# Mutating a minibinder against an Acidimicrobiales DNA-binding protein

Target, a DNA-binding protein from Acidimicrobiales: MPRIEPPVTPLAEPYWEATRPEEPVAQRCGSCDGFVWYPREACPHCLSADLRWEPLAGTGTIYTFNVMRKPGNPMMGDEVPYVVGLVDLDEGIRMTTNIVGADPSSLRCDQRVAVDWSEELSDGRRLPVFRPADD

Starting binder: GYYEYVENPEELLEFAKEYSEGQARPVDDPSNPSLRKYVIIFDGFAYLVTYDKETGKVLRIIRLYSPFQ

Backbone model:
Amino acid sequence: MPRIEPPVTPLAEPYWEATRPEEPVAQRCGSCDGFVWYPREACPHCLSADLRWEPLAGTGTIYTFNVMRKPGNPMMGDEVPYVVGLVDLDEGIRMTTNIVGADPSSLRCDQRVAVDWSEELSDGRRLPVFRPADD
Amino acid sequence: GYYEYVENPEELLEFAKEYSEGQARPVDDPSNPSLRKYVIIFDGFAYLVTYDKETGKVLRIIRLYSPFQ
Repeated sequence: MPRIEPPVTPLAEPYWEATRPEEPVAQRCGSCDGFVWYPREACPHCLSADLRWEPLAGTGTIYTFNVMRKPGNPMMGDEVPYVVGLVDLDEGIRMTTNIVGADPSSLRCDQRVAVDWSEELSDGRRLPVFRPADD
Repeated sequence: GYYEYVENPEELLEFAKEYSEGQARPVDDPSNPSLRKYVIIFDGFAYLVTYDKETGKVLRIIRLYSPFQ
């Protein structure tokens, strides 16, 4: 799926570097022990600056999603339909992502999903999207 | 309503009426049982839209962080 490749901001650099070995990560507060999203300099719960990047399981549930029939970004061209979603990861953080690997009409809120690493960007990062994860 | 970080909210709402098909969810507020929210991509950014399903009124649009932007 061609798209404008996401820029790497300094605060998000560890997130993006971890995609190369296919590791989903987020910050975790060393003081209050919660995972934190989005990348930031201080914990939003206790204001501690002790935020460390730690691995995630890469699993969660769909909170809400939308099937986009027109590109929401003009630079994506004709890459529709695609699914944008909010995924509640098991660690208690909510991420905006794409949902792939299923007919969009089959998707449901509360459905289990897992991170999918199959899409590689031109600079070697992998795009962490999510797919239905049932067995 | 409240429109945080939305440069062109009228254009976003018009886009949403015509081109999005998603599952809205109830807000986590039992005193407002008619409110729903859904995510949408518009002009390269992700937004969370909160609306009243009985009147159709949009109450809030919040820009979301997305590493894909």

All structures and binding outcomes described here came from computational prediction, not from experiment.

## 1. G22H/K37Y

The variant carrying G22H/K37Y was predicted to bind far more weakly than the starting design, which remained the parent sequence. The binder's Gly22 had formed a backbone hydrogen bond to target Asn66, while its Lys37 had packed against and hydrogen-bonded to target Tyr63, near the like-charged target Arg94. The variant could not be placed reliably. Histidine may have crowded the strand where glycine sat, but neither mutation was tested alone.

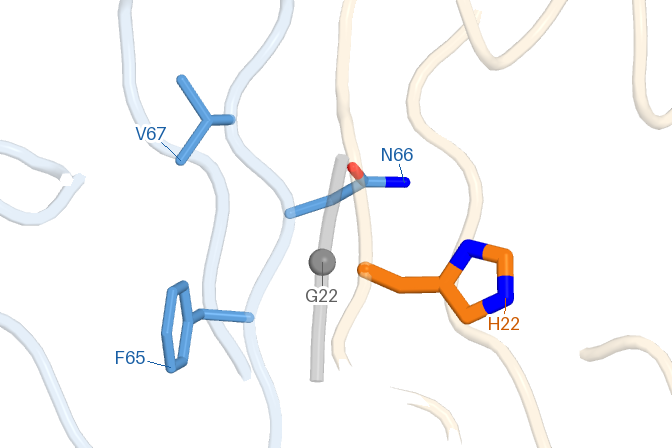
G22H overlaid on the parent pose near target Phe65, Asn66 and Val67, with the old side chain gray, the new one orange and target residues blue. Only one of the repeated predictions is pictured each time, with dashes for its possible hydrogen bonds; the discussion ignores those that don't recur across predictions.

## 2. I40N/P67K

When I40N/P67K was made, predicted binding fell sharply, and the variant was dropped. The binder's Ile40 had rested on target Met68, and its Pro67 on target Tyr15, Trp16 and Trp37. No dependable pose emerged, plausibly because polar and charged side chains suited these hydrophobic surfaces poorly.

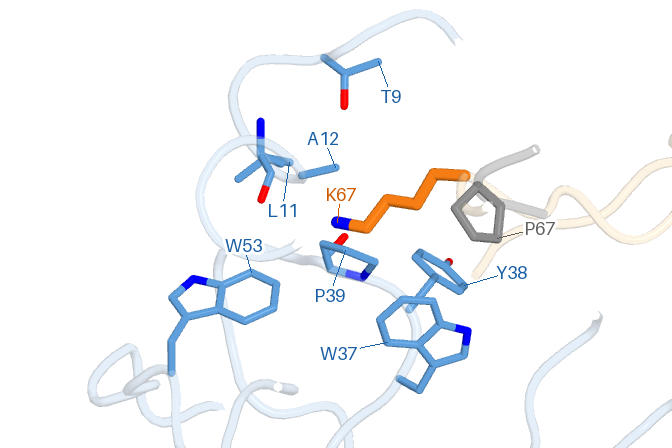
P67K overlaid on the parent pose near target Ala12, Trp37 and Tyr38.

## 3. F42D

F42D was expected to weaken the complex greatly and was not kept. The binder's Phe42 had only grazed target Gly72, so its contacts did not explain the loss of a credible pose. The ring may have supported the binder's own fold in a way aspartate could not.

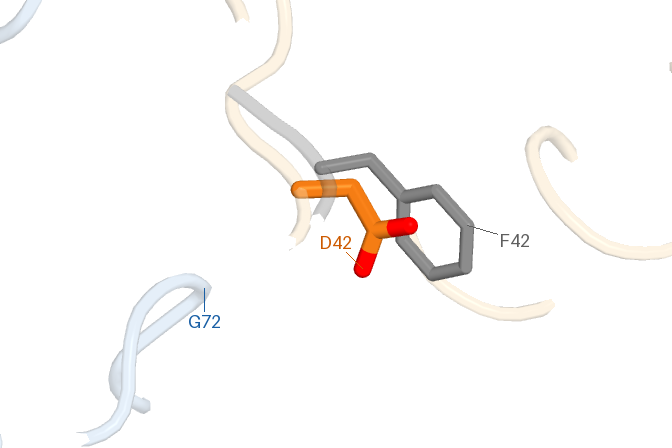
F42D beside target Gly72.

## 4. E21D/R25K/V39A

After E21D/R25K/V39A, the binder lost predicted affinity, and the parent sequence stood. Its Glu21 had paired backbones with target Val67 and formed a salt bridge with target Arg69. Binder Arg25 had formed another with target Asp110, and binder Val39 had packed against target Thr64, Phe65 and Val84. All three side chains became shorter, and with the pose uncertain, their effects could not be separated.

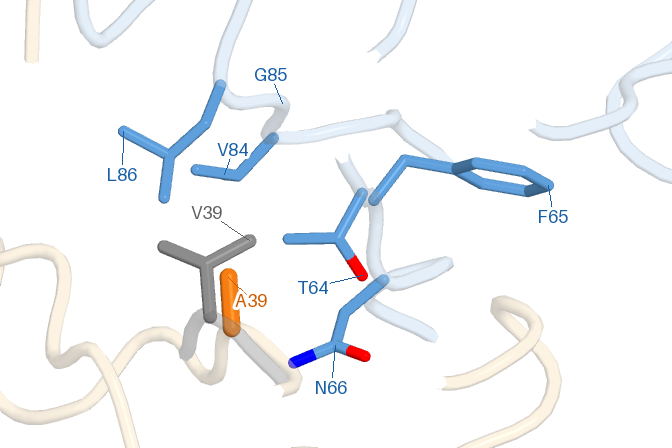
V39A among target Thr64, Phe65, Val84 and Leu86.

## 5. F42L/Q69L

The F42L/Q69L variant underperformed the parent sequence in predicted binding and was discarded. Binder Phe42 and Gln69 had merely brushed target Gly72 and Pro7, respectively, yet the modelled complex became unreliable. Such faint contacts offered no explanation, although the result again fitted a structural role for Phe42.

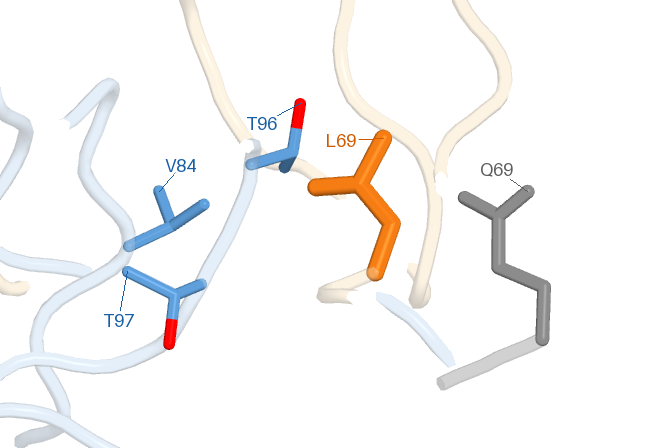
Q69L overlaid on the parent pose near target Val84, Thr96 and Thr97.

## 6. F15W/Y65M

With F15W/Y65M, predicted binding went down, and neither mutation was retained. Binder Phe15 had lain against target Met68 and Lys70, and binder Tyr65 against target Trp37, Tyr38 and Pro39. No clear binding position was found. Tryptophan may have been too bulky, or methionine a poor substitute for a flat ring among aromatic neighbors.

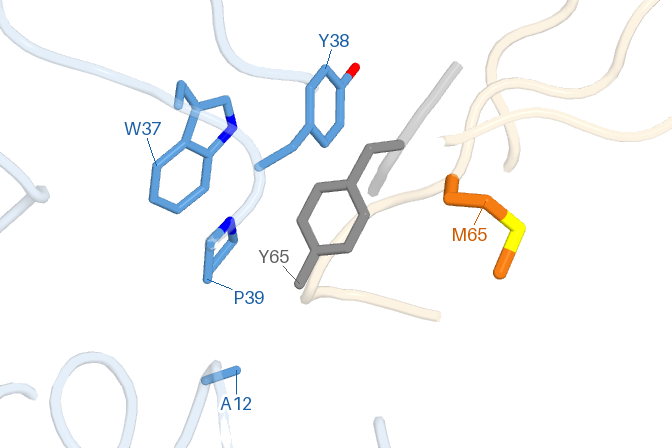
Y65M next to target Trp37, Tyr38 and Pro39.

## 7. G44L

G44L was expected to weaken the complex, so glycine stayed. In a binder loop, Gly44 had formed a backbone-to-backbone hydrogen bond with target Gly72. The variant's placement was uncertain. Glycine permits close approaches and unusual backbone angles, either of which leucine might have prevented.

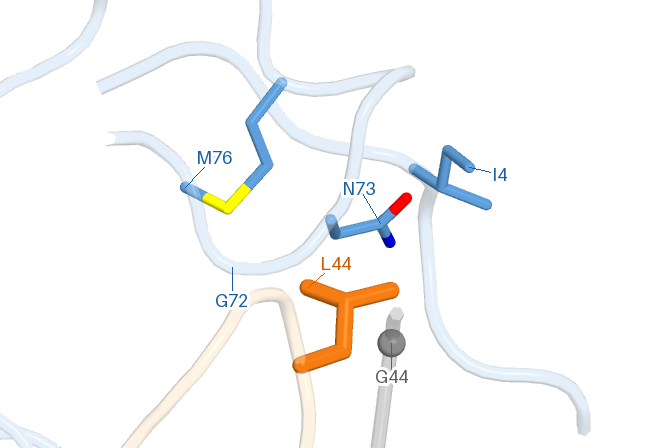
G44L overlaid on the parent pose near target Gly72, Asn73 and Met76.

## 8. S20N/K37L/P67D

After S20N/K37L/P67D, predicted affinity dropped steeply, and the variant was rejected without yielding a trustworthy pose. Binder Ser20 had lightly touched target Asn66 and Val67. Leucine could not reproduce the side-chain hydrogen bond from binder Lys37 to target Tyr63, and aspartate put a charge where binder Pro67 had met target aromatic rings. Both charges tried at position 67 had now accompanied large losses, though always alongside other mutations.

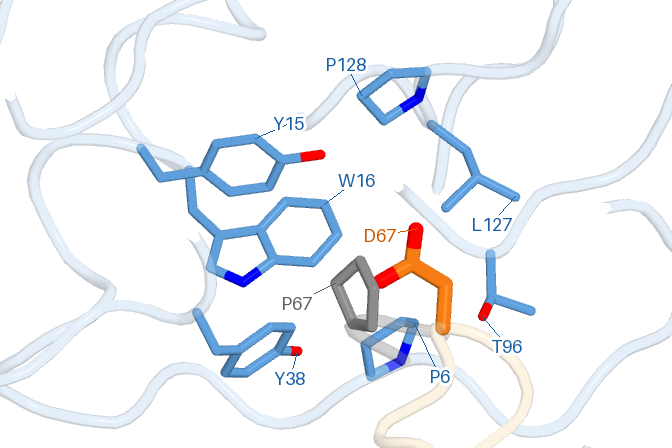
P67D near target Tyr15, Trp16 and Tyr38.

## 9. R25K

The binder carrying R25K alone was predicted to underperform the parent sequence and was set aside. Besides its salt bridge to target Asp110, binder Arg25 had hydrogen-bonded to the backbone of target Tyr63 and packed against that residue and target Cys109. Lysine kept the charge, but the pose became doubtful. Arginine's broad guanidinium group was probably needed to reach several partners at once.

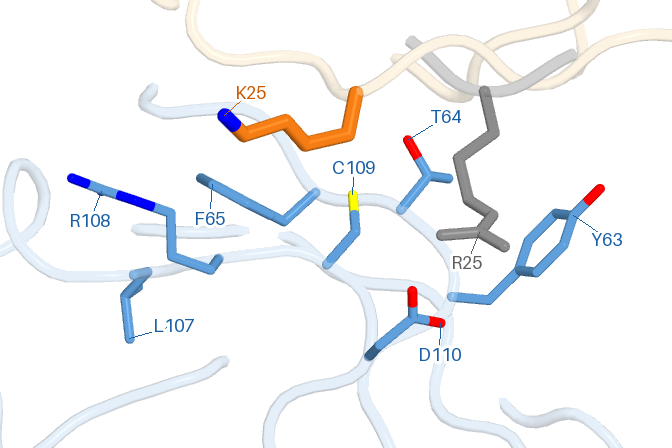
R25K overlaid on the parent pose near target Tyr63, Cys109 and Asp110.

## 10. F15Y/Y38F/I41N

When F15Y/Y38F/I41N was made, predicted binding went up, and this variant became the parent sequence. Binder Tyr15 kept the packing on target Met68 and Lys70 and added hydrogen bonds to the backbone of target Lys70, Pro71 and Gly72. Binder Asn41 gave up isoleucine's contact with target Gly72, stayed against target Val84 and hydrogen-bonded to target Tyr82.

Binder position 38 remained marginal to the interface, while binder Leu48 gained contact with target Leu86. Adding polar partners while retaining most of the packing plausibly helped, but no single mutation could be credited.

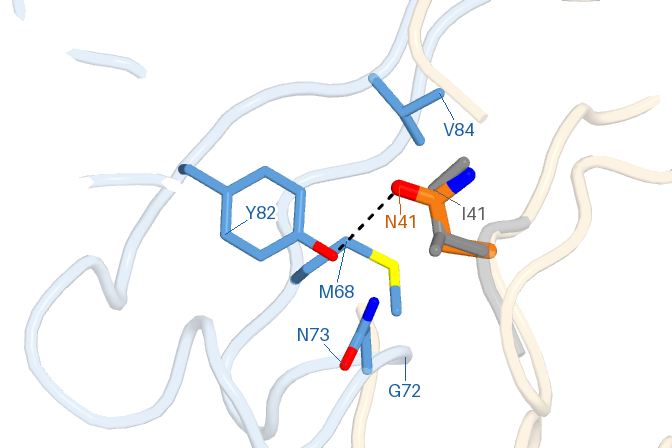
I41N among target Gly72, Tyr82 and Val84.

## 11. E21N/A46S

E21N/A46S was expected to weaken the complex severely and was not adopted. Binder Glu21 had made backbone hydrogen bonds with target Asn66 and Val67 and a salt bridge with target Arg69, whereas Asn21 held no lasting contact. Binder Ser46, like alanine, scarcely reached the target.

The pose shifted, binder Tyr19 lost its hold on target Arg69 and Lys70, and binder Tyr15 lost its bond to target Pro71. Removing the negative charge may have loosened this whole edge.

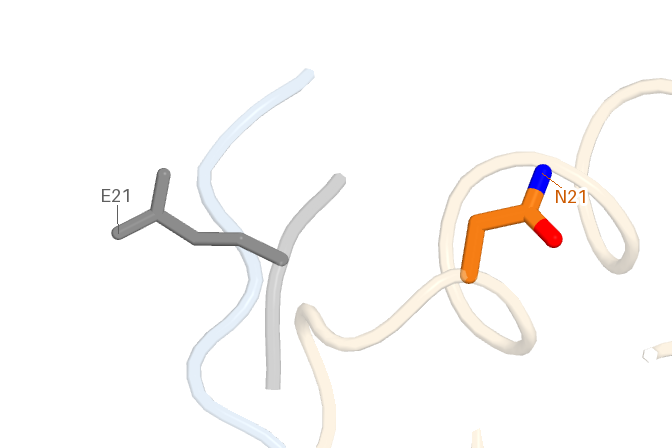
E21N with the parent binder overlaid on the new pose, where no target residue was near enough to draw.

## 12. K37E

After K37E, the binder gained predicted affinity and became the new parent sequence. Its Glu37 preserved the packing and hydrogen bond with target Tyr63 without placing a positive charge near target Arg94. Relief of that repulsion was a likely cause, though no new salt bridge appeared. Tyrosine and leucine had also removed the charge, but their companion mutations obscured any comparison.

Binder Tyr2, Asn41 and Phe68 gained packing on target Tyr38, Tyr82 and Met75, respectively. Backbone hydrogen bonds from binder position 37 to target Thr64 and from binder Asp43 to target Gly72 were lost.

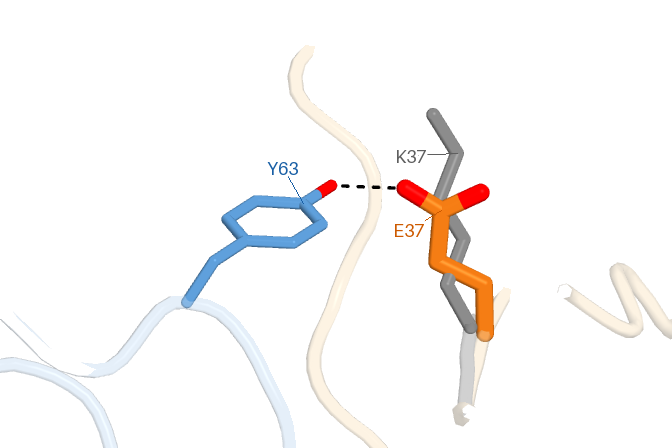
K37E beside target Tyr63.

## 13. D28E/S66N

The D28E/S66N variant roughly matched the parent sequence in predicted binding and did not replace it. Binder Asp28 had made no persistent contact. The longer Glu28 formed a salt bridge with target Arg94 but also approached target Asp88, so attraction and repulsion may have cancelled. Binder Asn66 packed on target Thr96 as serine had, while binder Tyr2 and Pro67 lost contact with target Tyr38 and Trp16, respectively.

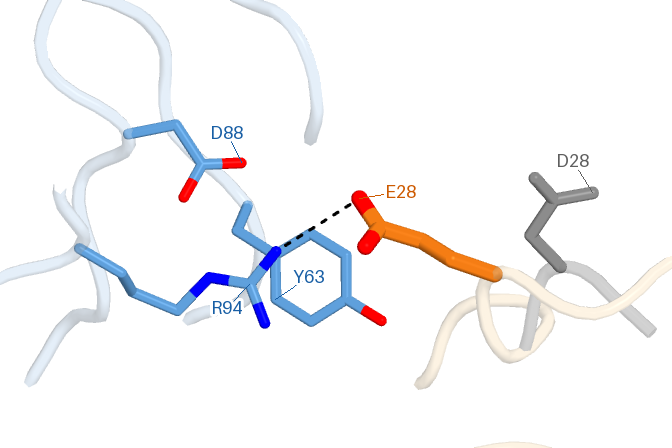
D28E near target Tyr63, Asp88 and Arg94.

## 14. Q23D/D43N/V58I

With Q23D/D43N/V58I, predicted binding stayed about level, and the parent sequence was kept. Binder Gln23 had made backbone hydrogen bonds with target Thr64 and Phe65 and packed on the latter, whereas Asp23 only skimmed them. Binder position 43 still grazed target Gly72, and position 58 stayed out of contact. New packing of binder Arg25 on target Cys109 may have compensated, but the contacts did not fully explain the tie.

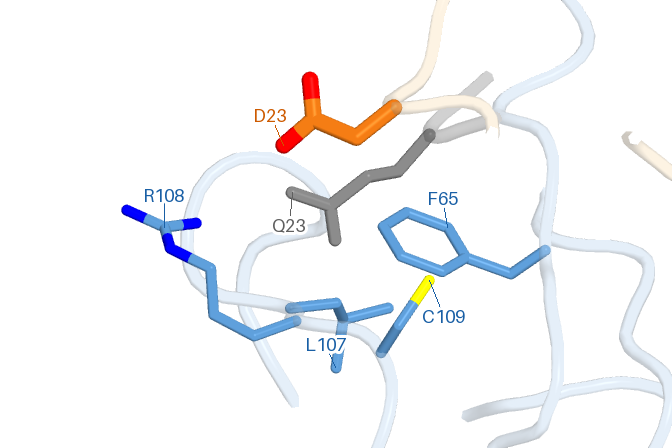
Q23D near target Phe65 and Cys109.

## 15. S20L/S66N

S20L/S66N was expected to weaken the complex and was discarded. In the parent sequence, Ser20 had hydrogen-bonded to target Asn66 and packed on target Met68, but Leu20 sustained neither contact. Binder Glu21 also lost its bond to target Asn66, and binder Tyr19 rearranged its contacts along target Met68 to Lys70. Since the binder's Asn66 still rested on target Thr96, replacing the small, polar Ser20 seemed the likelier cause.

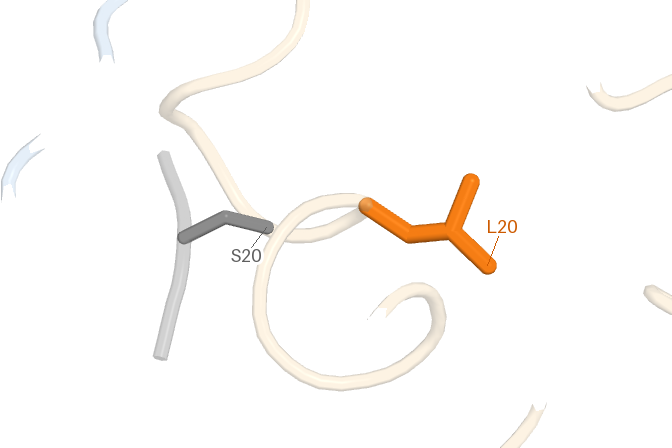
S20L with the parent binder overlaid on the new pose, with no target residue within drawing range.

## 16. P67F/F68D

After P67F/F68D, predicted affinity was near parity with the parent sequence, which was retained. Binder Phe67 kept proline's aromatic partners and added target Ala12. Binder Asp68 touched only target Pro7, abandoning phenylalanine's packing on target Pro6, Trp16, Met75 and Leu127 to Val129. Binder positions 65 and 66 also lost their contacts with target Thr96. The larger hydrophobic residue at position 67 may have offset these losses.

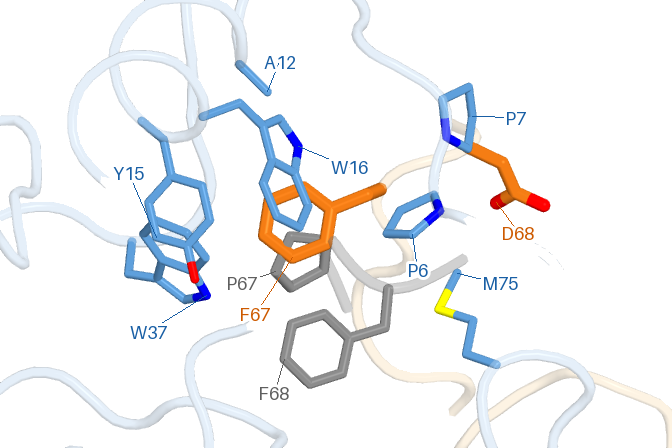
P67F/F68D near target Pro7, Ala12, Tyr15, Trp16 and Trp37.

## 17. E21D/S66N

The variant carrying E21D/S66N was predicted to outperform the parent sequence and took its place. Binder Asp21 retained the backbone bonds with target Asn66 and Val67 and the salt bridge with target Arg69, and binder Asn66 remained on target Thr96. Binder Tyr2 and Phe68 lost contact with target Tyr38 and Met75, so the contacts did not explain the gain.

The shorter acid might have held the salt bridge with less flexibility. Neither mutation was isolated, however, and E21D had earlier accompanied a loss when combined with V39A and the independently unfavorable R25K.

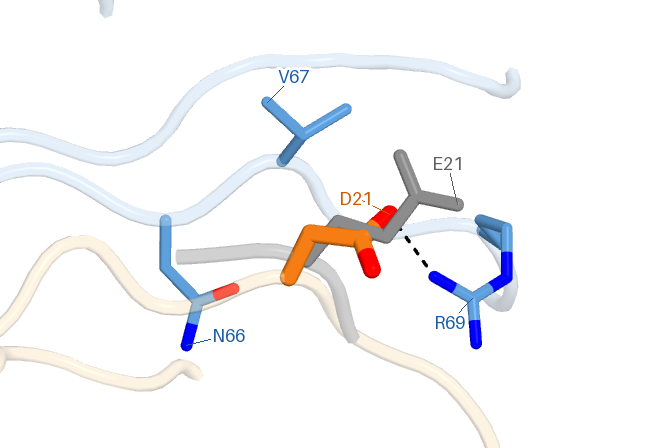
E21D alongside target Asn66, Val67 and Arg69.

## 18. G1Y

When G1Y was made, predicted binding declined, and the mutation was left out. Binder Gly1 had no stable contact, and Tyr1 only brushed target Trp37 and Tyr38. Binder Tyr2 and Phe68 regained packing on target Tyr38 and Met75, but binder Tyr15 lost its hydrogen bond to target Pro71. These mixed changes gave no clear explanation.

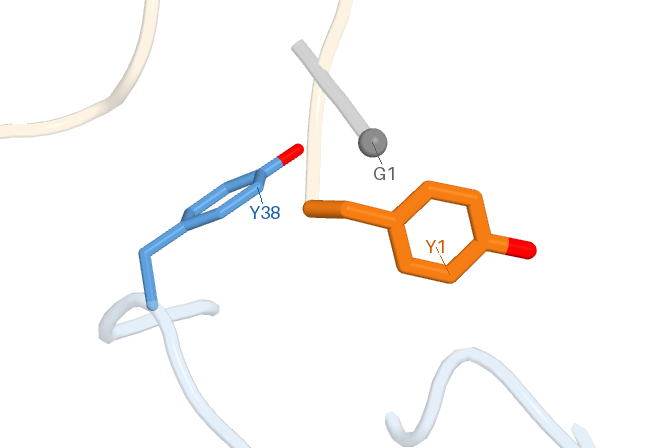
G1Y beside target Tyr38.

## The final design and what the predictions favored

The best design came from variant 17 and carried F15Y/E21D/K37E/Y38F/I41N/S66N. It was predicted to bind far better than the starting design, with a confidently modelled interface.

Final binder: GYYEYVENPEELLEYAKEYSDGQARPVDDPSNPSLREFVINFDGFAYLVTYDKETGKVLRIIRLYNPFQ

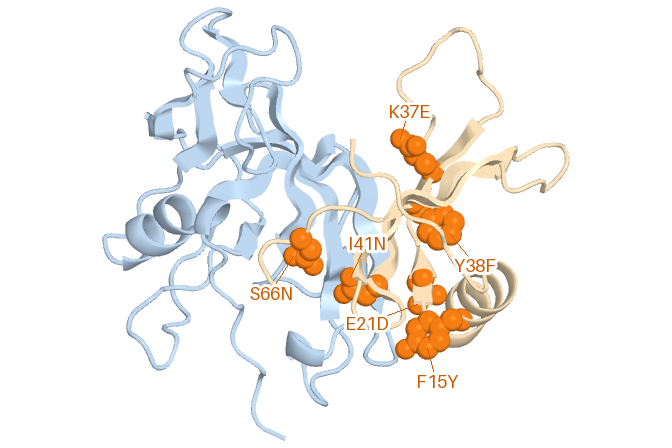
The final complex, with the target pale blue, the binder pale orange and side chains that differ from the start as orange spheres.

The predictions favored a binder whose residues 19 to 23 made backbone hydrogen bonds along target Thr64 to Arg69, with a small polar residue at position 20, an acid at 21 facing target Arg69 and glycine at 22. Nearby, they favored binder Arg25 against target Asp110 and binder Glu37 against target Tyr63. Binder Tyr15 and Asn41 combined packing with hydrogen bonds to the target's Lys70 and Pro71 backbone and its Tyr82, respectively.

Hydrophobic contacts completed the modelled interface. Binder Val39 and Ile40 covered target Phe65, Val84 and Met68, while binder Tyr65 and Pro67 met the patch containing target Tyr15, Trp16, Trp37 and Tyr38. Binder Phe68 packed around target Trp16 and Leu127, though it appeared replaceable when position 67 was phenylalanine.

The clearest things to avoid in the binder, based on single mutations, were lysine at 25 or 37, aspartate at 42, and bulky replacements for Gly1 or Gly44. Combined mutations argued more tentatively against enlarging positions 20 and 22, neutralizing position 21 or placing a charge at 67.